A minibinder against a DoxX-like protein, swap by swap

The starting design is a 64-residue minibinder that lays two helices, and the loop between them, against a mostly helical patch of a DoxX-like family protein from Mycobacteriales. Every structure here is predicted, and every verdict on binding is computed from those structures rather than measured.

Target sequence: MATLIDARAAAASRRRIIGYWVTTVLLAAEMLLGGTWGILRIPYARDMMQHLGYPDYFPVLLGVWYTLGGIALLAPGFPRLKEWAYAGATFVYTGAIVSHLAVDDHVRMVVAPLFFLALTCTSWALRPPSRRLAAAR

Starting binder: SERERRRRALEARLRELLESREMYLEYAASPGGPEPFSAEEAPTLVAFVDGEIVETRAALAELA

Predicted starting complex, target first:
């Protein structure tokens, strides 16, 4: 009985660690790649932001913060900075959803921001103790 | 002149829009590359760019 309980607990812990890193790497990759593309003002970043009604400087502004956020999520330590990065990502993806709805885009356009919002929430919730504010001890 | 500077700006804008339009249409026909957008976004982006092309051409015609 105790050996089966220990095996189930170890498997659950492994799934949590795998889930954390999968979601965090995917989210950080999006933030770093998307941030770079925004800073470079590639045609997609320029046209989409203009379509949503944002000013011409917005892709660069968002791209800088997005890149810094991705770095913060991957860096060891800095749990307070990570809280800020997760909050920023949450605002970006919810803002993207609202922006698409505000310009009457087809609802399929909110699928990607919903997916990355789910990654943001999952990554935040599954953080190991060393990456949480309560890990100071 | 001011009129000529505006004409050159509108012509550059039109070139940009036509290049973007081609990019979105090519990706929609052959998705799966390392593009920053999904094939599902291409119709929305084409519609936006087409509207901008119409307006840019109208503005050029006003200067003619």
């Amino acid at each position: 009985m105790a050996t089966l309980i220990d095996a189930r607990a170890a498997a659950a812990s492994r799934r949590r660690i795998i889930g954390y890193w999968v979601t965090t790497v995917l989210l950080a990759a999006e933030m770093l790649l998307g941030g770079t593309w925004g800073i470079l003002r590639i045609p997609y970043a320029r046209d989409m932001m203009q379509h949503l009604g944002y000013p011409d400087y917005f892709p660069v502004l968002l791209g800088v913060w997005y890149t810094l956020g991705g770095i913060a999520l991957l860096a060891p330590g800095f749990p307070r900075l990570k809280e800020w990065a997760y909050a920023g990502a949450t605002f970006v993806y919810t803002g993207a959803i609202v922006s698409h709805l505000a310009v009457d885009d087809h609802v399929r356009m909110v699928v990607a921001p919903l997916f990355f919002l789910a990654l943001t929430c999952t990554s935040w919730a599954l953080r190991p103790p060393s990456r949480r504010l309560a890990a100071a001890r | 002149s001011e009129r000529e500077r505006r004409r050159r700006a509108l012509e550059a804008r039109l070139r940009e829009l036509l290049e973007s339009r081609e990019m979105y249409l090519e990706y929609a026909a052959s998705p799966g590359g390392p593009e920053p957008f999904s094939a599902e976004e291409a119709p929305t982006l084409v519609a936006f760019v087409d509207g901008e092309i119409v307006e840019t051409r109208a503005a050029l015609a006003e200067l003619a």

On the binder's first helix, R13 hydrogen bonds to target Q50, E16 forms a salt bridge with target R46, and S20 hydrogen bonds to target R46 and D47. Binder M23 rests on target P43, while binder Y24 hydrogen bonds to that proline's backbone and to D47. In the binder's loop, P36 lies against target W37, I42 and Y44, and F37 also meets Y44. The second helix sets E41, T44, L45 and F48 along a surface formed by target Y44, D47, M48, Q50, H51 and M109.

Each step makes one or more swaps in the baseline, the best design so far, and is judged against it. Swaps always refer to the binder.

When E35F is introduced, the predicted complex is about as tight as before. The loop glutamate has no lasting contact, whereas phenylalanine reaches target W37. Meanwhile binder R13 loses its hydrogen bond to target Q50 and binder P36 leaves target I42, so gains and losses may cancel. The baseline stays.

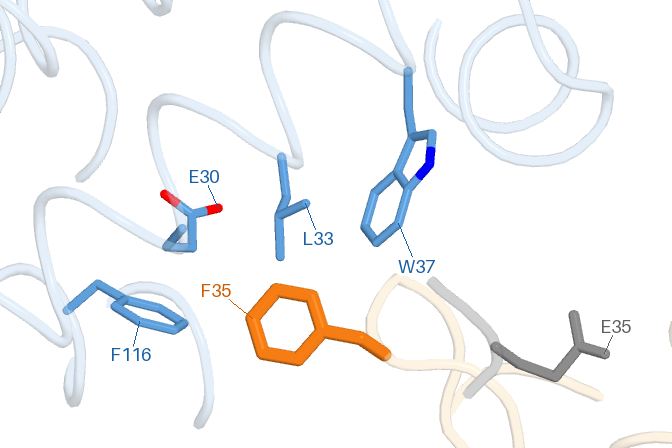
E35F near target E30, L33, W37 and F116, with the old binder laid onto the new pose; close-ups show old side chains in gray, new ones in orange and target residues in blue. In every panel, a dashed line is a polar contact in that particular model; the description keeps to bonds found in a majority of the models.

Introduced into the baseline, E16A+P43A+L45F produces a large predicted loss in binding. No reliable pose emerges. The swaps remove the salt bridge to target R46, replace a proline that grazes target R108, and enlarge a leucine fitted against target Y44, D47 and M48. Lost charge pairing or crowding could be responsible, and the set is dropped.

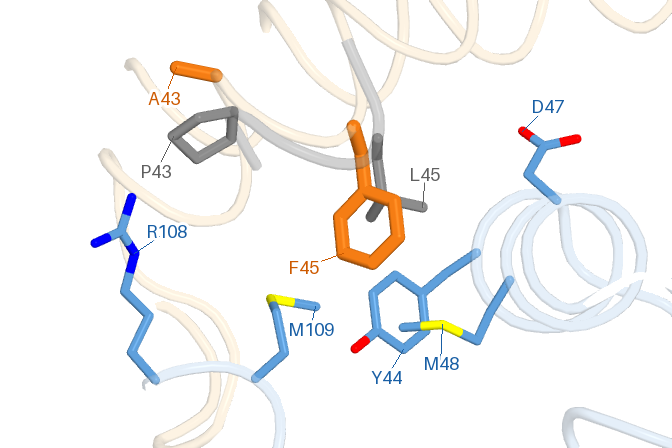
L45F and P43A, with target Y44, D47, M48, R108 and M109.

The R13Q variant is expected to bind more strongly. The arginine hydrogen bonds to target Q50 but also holds a positive charge near target R46. Neutral glutamine only brushes Q50, so relief of repulsion is a plausible explanation. Elsewhere, binder F48 gains packing on target M48 and D105, while binder E41 loses target Y44 and M109. R13Q joins the baseline.

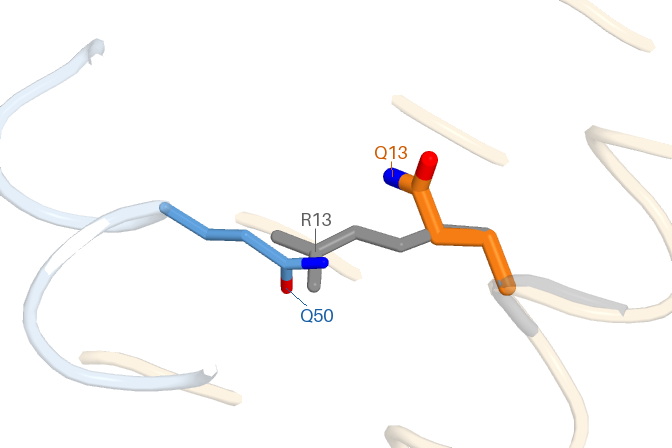
R13Q beside target Q50, with the old binder laid onto the new pose.

Modelled with the target, E35F+F48W seems a much weaker binder. The pose shifts, and F35 finds no stable partner. On the second helix, tryptophan lies against target D47, Q50 and H51, giving up the phenylalanine's contacts with M48, D105 and M109. Binder V49 and E52 also lose their packing. The larger ring may be moving the helix without adequate compensation, and the pair is set aside.

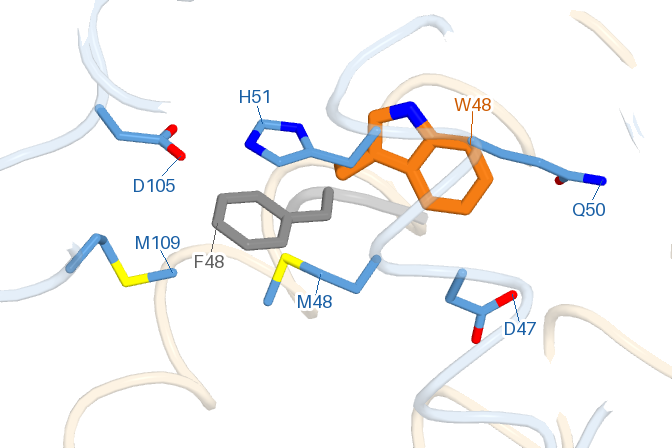
F48W among target D47, M48, Q50, H51, D105 and M109.

The predicted affinity of E35F+E40L+F48W is higher than the baseline's. Again the pose shifts and W48 meets target D47, Q50 and H51, but now F35 packs against target W37, I42 and Y44. Where E40 had no regular contact, L40 rests on target R108 and V111 and makes a backbone hydrogen bond to R108. Binder Y27 gains target Y44 and binder F37 gains V111 and A112, although binder S20 loses its hydrogen bonds.

Only E40L separates this variant from the previous one, so the leucine makes the difference in this background, perhaps by providing a nonpolar anchor that helps the loop settle. All three swaps are carried forward.

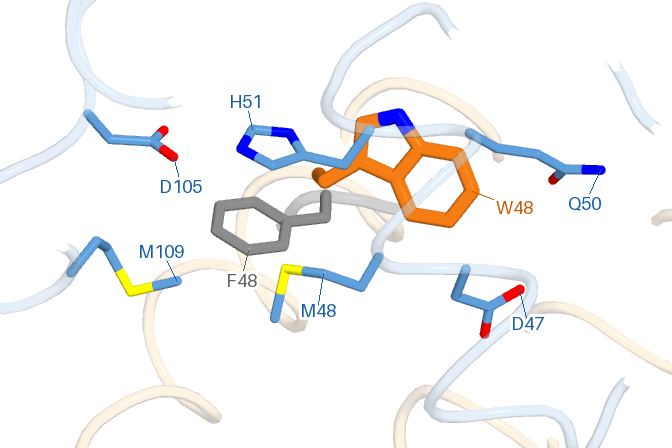
F48W with target D47, M48, Q50, H51, D105 and M109.

With F37I+E41Q+T44V installed, the design is predicted to be a far inferior binder. The model cannot place it with confidence. In the baseline, F37 covers target V111, A112, F115 and F116, E41 hydrogen bonds to target Y44, and T44 hydrogen bonds to target R108. The swaps remove a ring, a charge and a hydroxyl together, so none can be singled out, and none is kept.

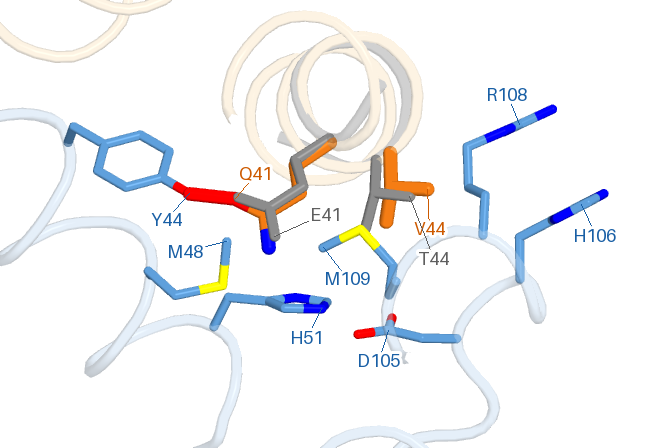
E41Q and T44V, with target Y44, M48, H51, D105, H106, R108 and M109.

When F35Y+E41Q is introduced, the modelled complex is weaker. Glutamine preserves the hydrogen bond to target Y44 and the packing on M48 and M109. Tyrosine keeps target W37 and Y44 but trades I42 for F116, and binder P36 comes off W37. The visible changes center on the loop, though the missing charge could also matter. The baseline holds.

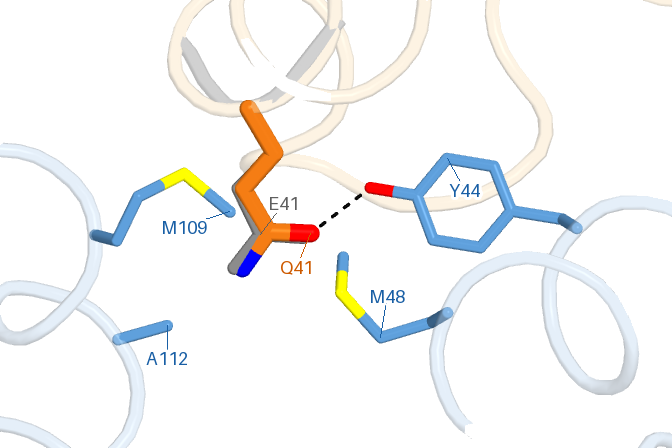
E41Q beside target Y44, M48, M109 and A112.

F37V+L40E+E41A produces a large loss in computed binding. There is no trustworthy pose to inspect. Valine offers less surface to the hydrophobic patch around target F115, glutamate puts a charge where leucine meets target V111, and alanine cannot hydrogen bond to target Y44. Any of these could be costly, and all are discarded.

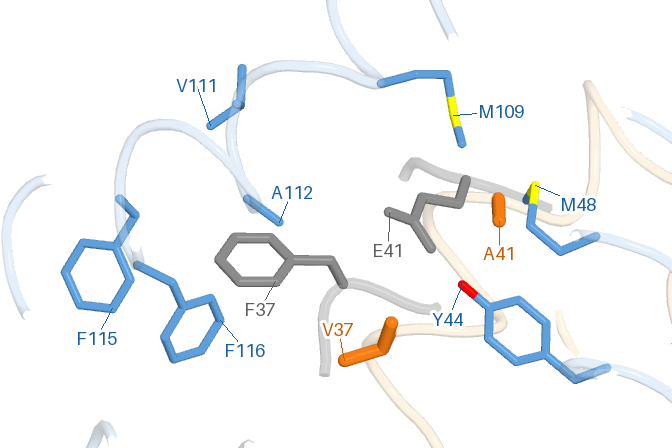
E41A and F37V, with target Y44, M48, M109, V111, A112, F115 and F116.

The P36R+L40V+E41R variant probably binds much less strongly, according to the model. Its placement is uncertain. The loop loses a rigid proline that rests on target W37, position 40 gets a shorter side chain, and position 41 becomes long and positive beside target M48 and M109. Their separate effects are unknown, and the baseline is unchanged.

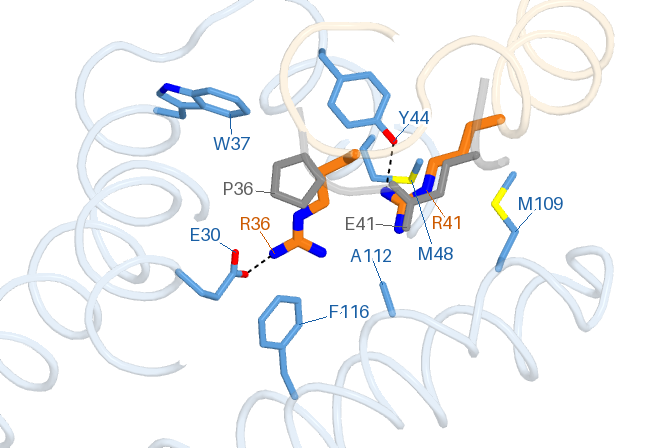
E41R and P36R, with target E30, W37, Y44, M48, M109, A112 and F116.

In the modelled complex, Y27M appears to be a weaker binder. Both side chains pack from the first helix onto target Y44, but binder P36 loses target W37 in the variant. A flat ring may support the neighboring loop better than flexible methionine, although the contacts alone do not establish that. Y27 stays.

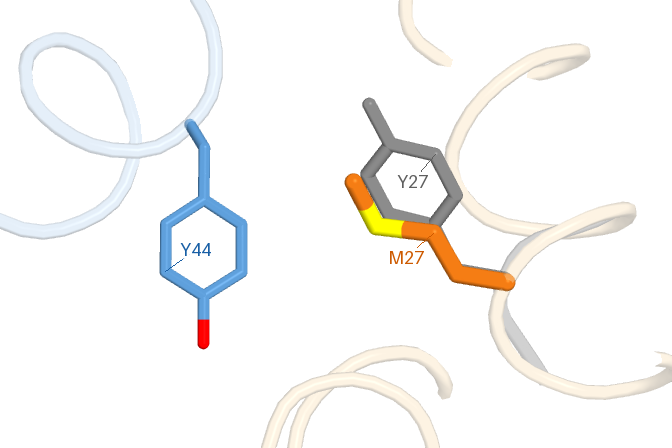
Y27M beside target Y44.

The computed affinity of S38G+T44E is much lower than the baseline's. Glycine keeps only a trace of the serine's packing on target Y44. Glutamate gains a salt bridge to target R108 and a hydrogen bond to the backbone of target H106, but it loses the threonine's contact with H51 and approaches negatively charged D105. Binder P36 also leaves target W37. Repulsion, or a glycine loosening the start of the second helix, may outweigh the new bonds. Neither swap is kept.

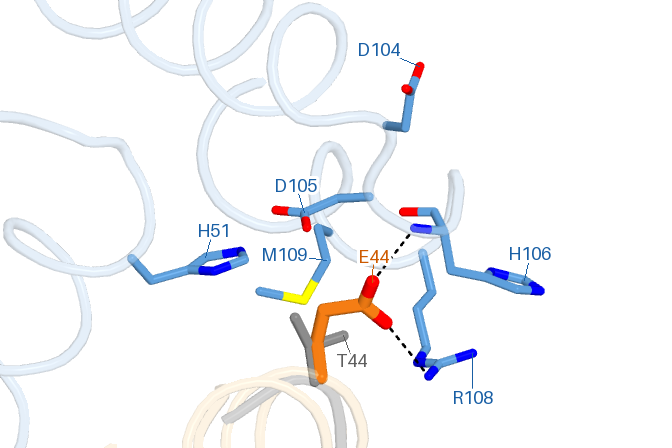
T44E among target H51, D104, D105, H106, R108 and M109.

With F35Y installed, the design is expected to be an inferior binder. Tyrosine retains target W37 and Y44 but loses I42. Binder P36 and S38 lose their packing, despite new contacts from S20, M23 and P34. Both F35Y variants give up target I42, suggesting that a hydroxyl fits poorly in this nonpolar spot. This swap could account for the earlier F35Y+E41Q result by itself. F35 remains.

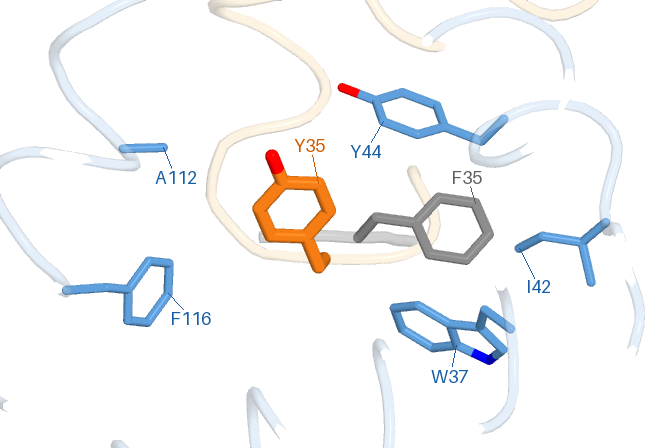
F35Y with target W37, I42, Y44, A112 and F116.

When Y24L+E41L is introduced, the predicted complex is far weaker. No convincing pose is found. Leucine can replace neither the tyrosine's hydrogen bonds to target P43 and D47 nor the glutamate's to target Y44. Those bonds may help hold the two helices in register with the target. The pair is dropped.

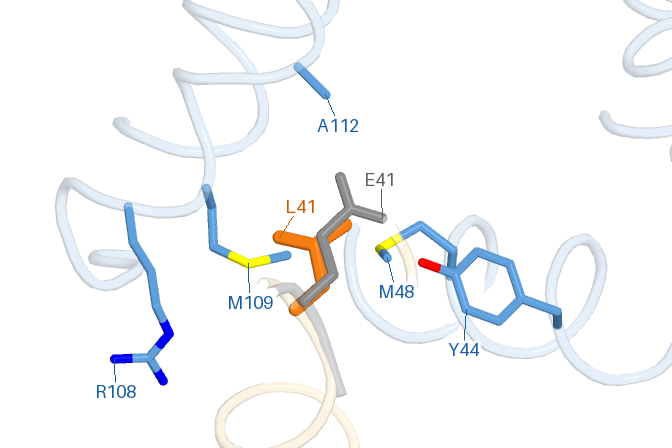
E41L near target Y44, M48, R108, M109 and A112, with the variant laid onto the earlier design's pose.

Introduced into the baseline, S20G+M23R produces a predicted gain in binding. By now S20 only skims target R46 and D47, so glycine, with no lasting contact, gives up little. M23 only brushes target P43, whereas arginine packs against it and forms a salt bridge with D47. That pairing plausibly outweighs the nearby positive charge of target R46, though neither swap is tested alone. Both enter the baseline.

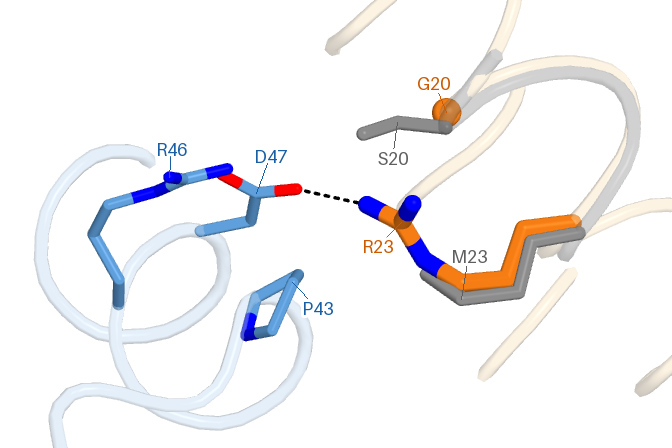
M23R and S20G, with target P43, R46 and D47.

The R23Y+Y24F+E41P variant is predicted to bind far less strongly. It has no dependable pose. The swaps remove the salt bridge to target D47 and the hydroxyl that bonds to target P43 and D47. They also replace the partner of target Y44 with proline, which may distort the second helix. The baseline stands.

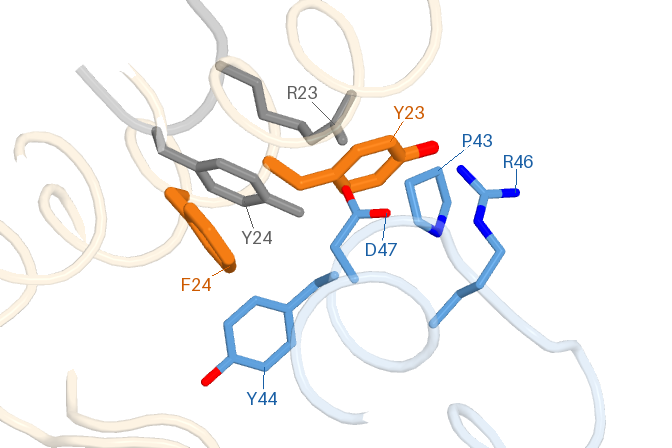
Y24F and R23Y, with target P43, Y44, R46 and D47.

Modelled in complex, Y24I+W48E looks like a much weaker binder. Its position on the target is unresolved. Isoleucine lacks the tyrosine's ring and hydrogen bonds, while glutamate replaces a broad surface over target D47, Q50 and H51 with a charge that D47 could repel. Both helices may lose their footing, and the pair is rejected.

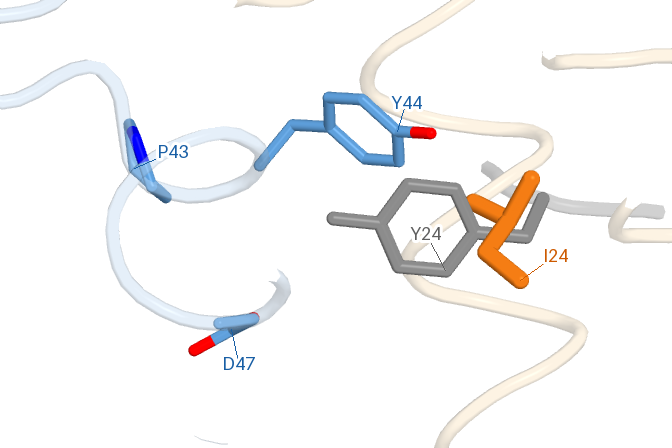
Y24I beside target P43, Y44 and D47.

The expected affinity of F37L+E41Q is far below the baseline's. Q41 again preserves the glutamate's contacts, but L37 retains only target A112, losing V111, F115 and F116. Binder F35 also loses target I42, P36 loses W37, and L40 loses its packing on R108, while binder P34 gains some contact. This points toward the missing ring, though F37L is not tested alone. Neither swap goes forward.

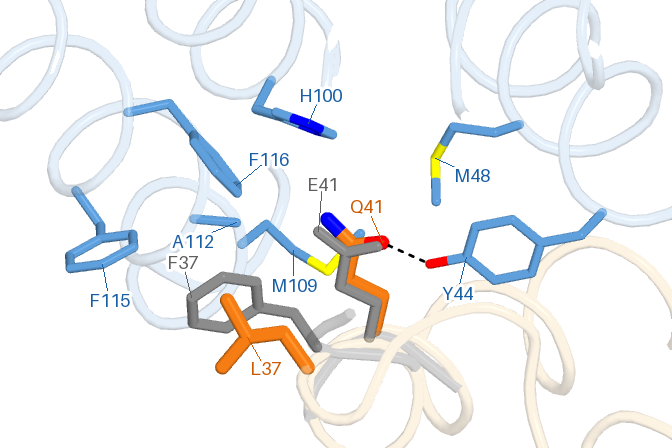
E41Q and F37L, with target Y44, M48, H100, M109, A112, F115 and F116.

With L40A+P43I installed, the design is predicted to be a much poorer binder. Alanine still touches target R108 but loses V111 and the backbone hydrogen bond. Isoleucine makes no persistent contact where proline grazes R108. Packing around target Y44 also rearranges, with binder Y24, Y27 and F35 leaving as F37 and E41 arrive. A smaller anchor or the missing proline could be responsible. The baseline is retained.

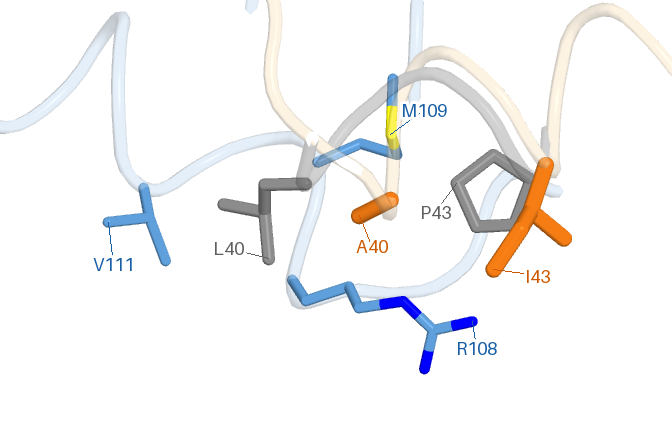
L40A and P43I, with target R108, M109 and V111.

When L40E is introduced, the computed complex is much weaker. The model no longer settles on a credible pose. Glutamate might seem a natural partner for target R108, but the leucine it replaces packs against both R108 and V111. Together with the earlier comparison isolating E40L, this suggests that the present pose needs nonpolar bulk here. L40 stays.

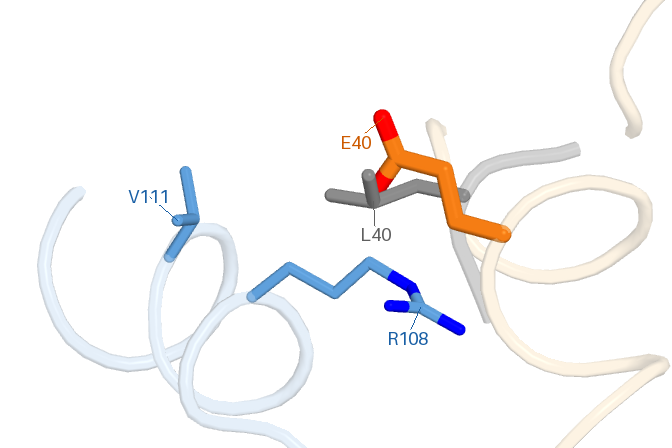
L40E beside target R108 and V111.

The best design overall carries R13Q+S20G+M23R+E35F+E40L+F48W. It is predicted to bind far better than the starting design, with a confidently modelled interface.

Final binder: SERERRRRALEAQLRELLEGRERYLEYAASPGGPFPFSALEAPTLVAWVDGEIVETRAALAELA

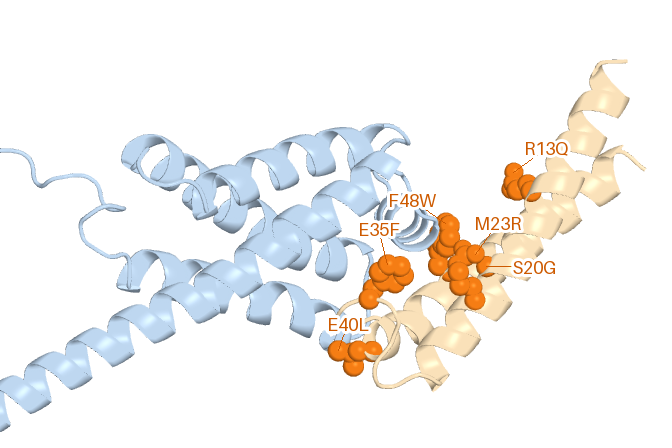
The whole final complex, with the target in pale blue, the binder in pale orange and side chains that differ from the start as orange spheres.

The predictions favor a binder that covers this target's hydrophobic surface with its loop and the start of its second helix. The clearest preference is for leucine at binder position 40, against target R108 and V111. Phenylalanine at 35 suits target W37, I42 and Y44 once that leucine is present, and tyrosine at 27 does better than methionine against Y44. Phenylalanine at 37 covers target V111, A112, F115 and F116, while P36, L45 and W48 extend the packing.

Around that surface, the favored design keeps specific polar partners: binder E16 for target R46, R23 for D47, Y24 for D47 and the P43 backbone, E41 for Y44, and T44 for R108. Neutral glutamine is preferred to arginine at 13, near target R46.

The predictions argue most directly against glutamate at binder position 40 and an added hydroxyl at 35. They also caution against smaller side chains at 37 or 40, losing the hydrogen bonds at 24 or 41, and placing acidic residues near target D47 or D105, although that evidence comes from swaps made in combination.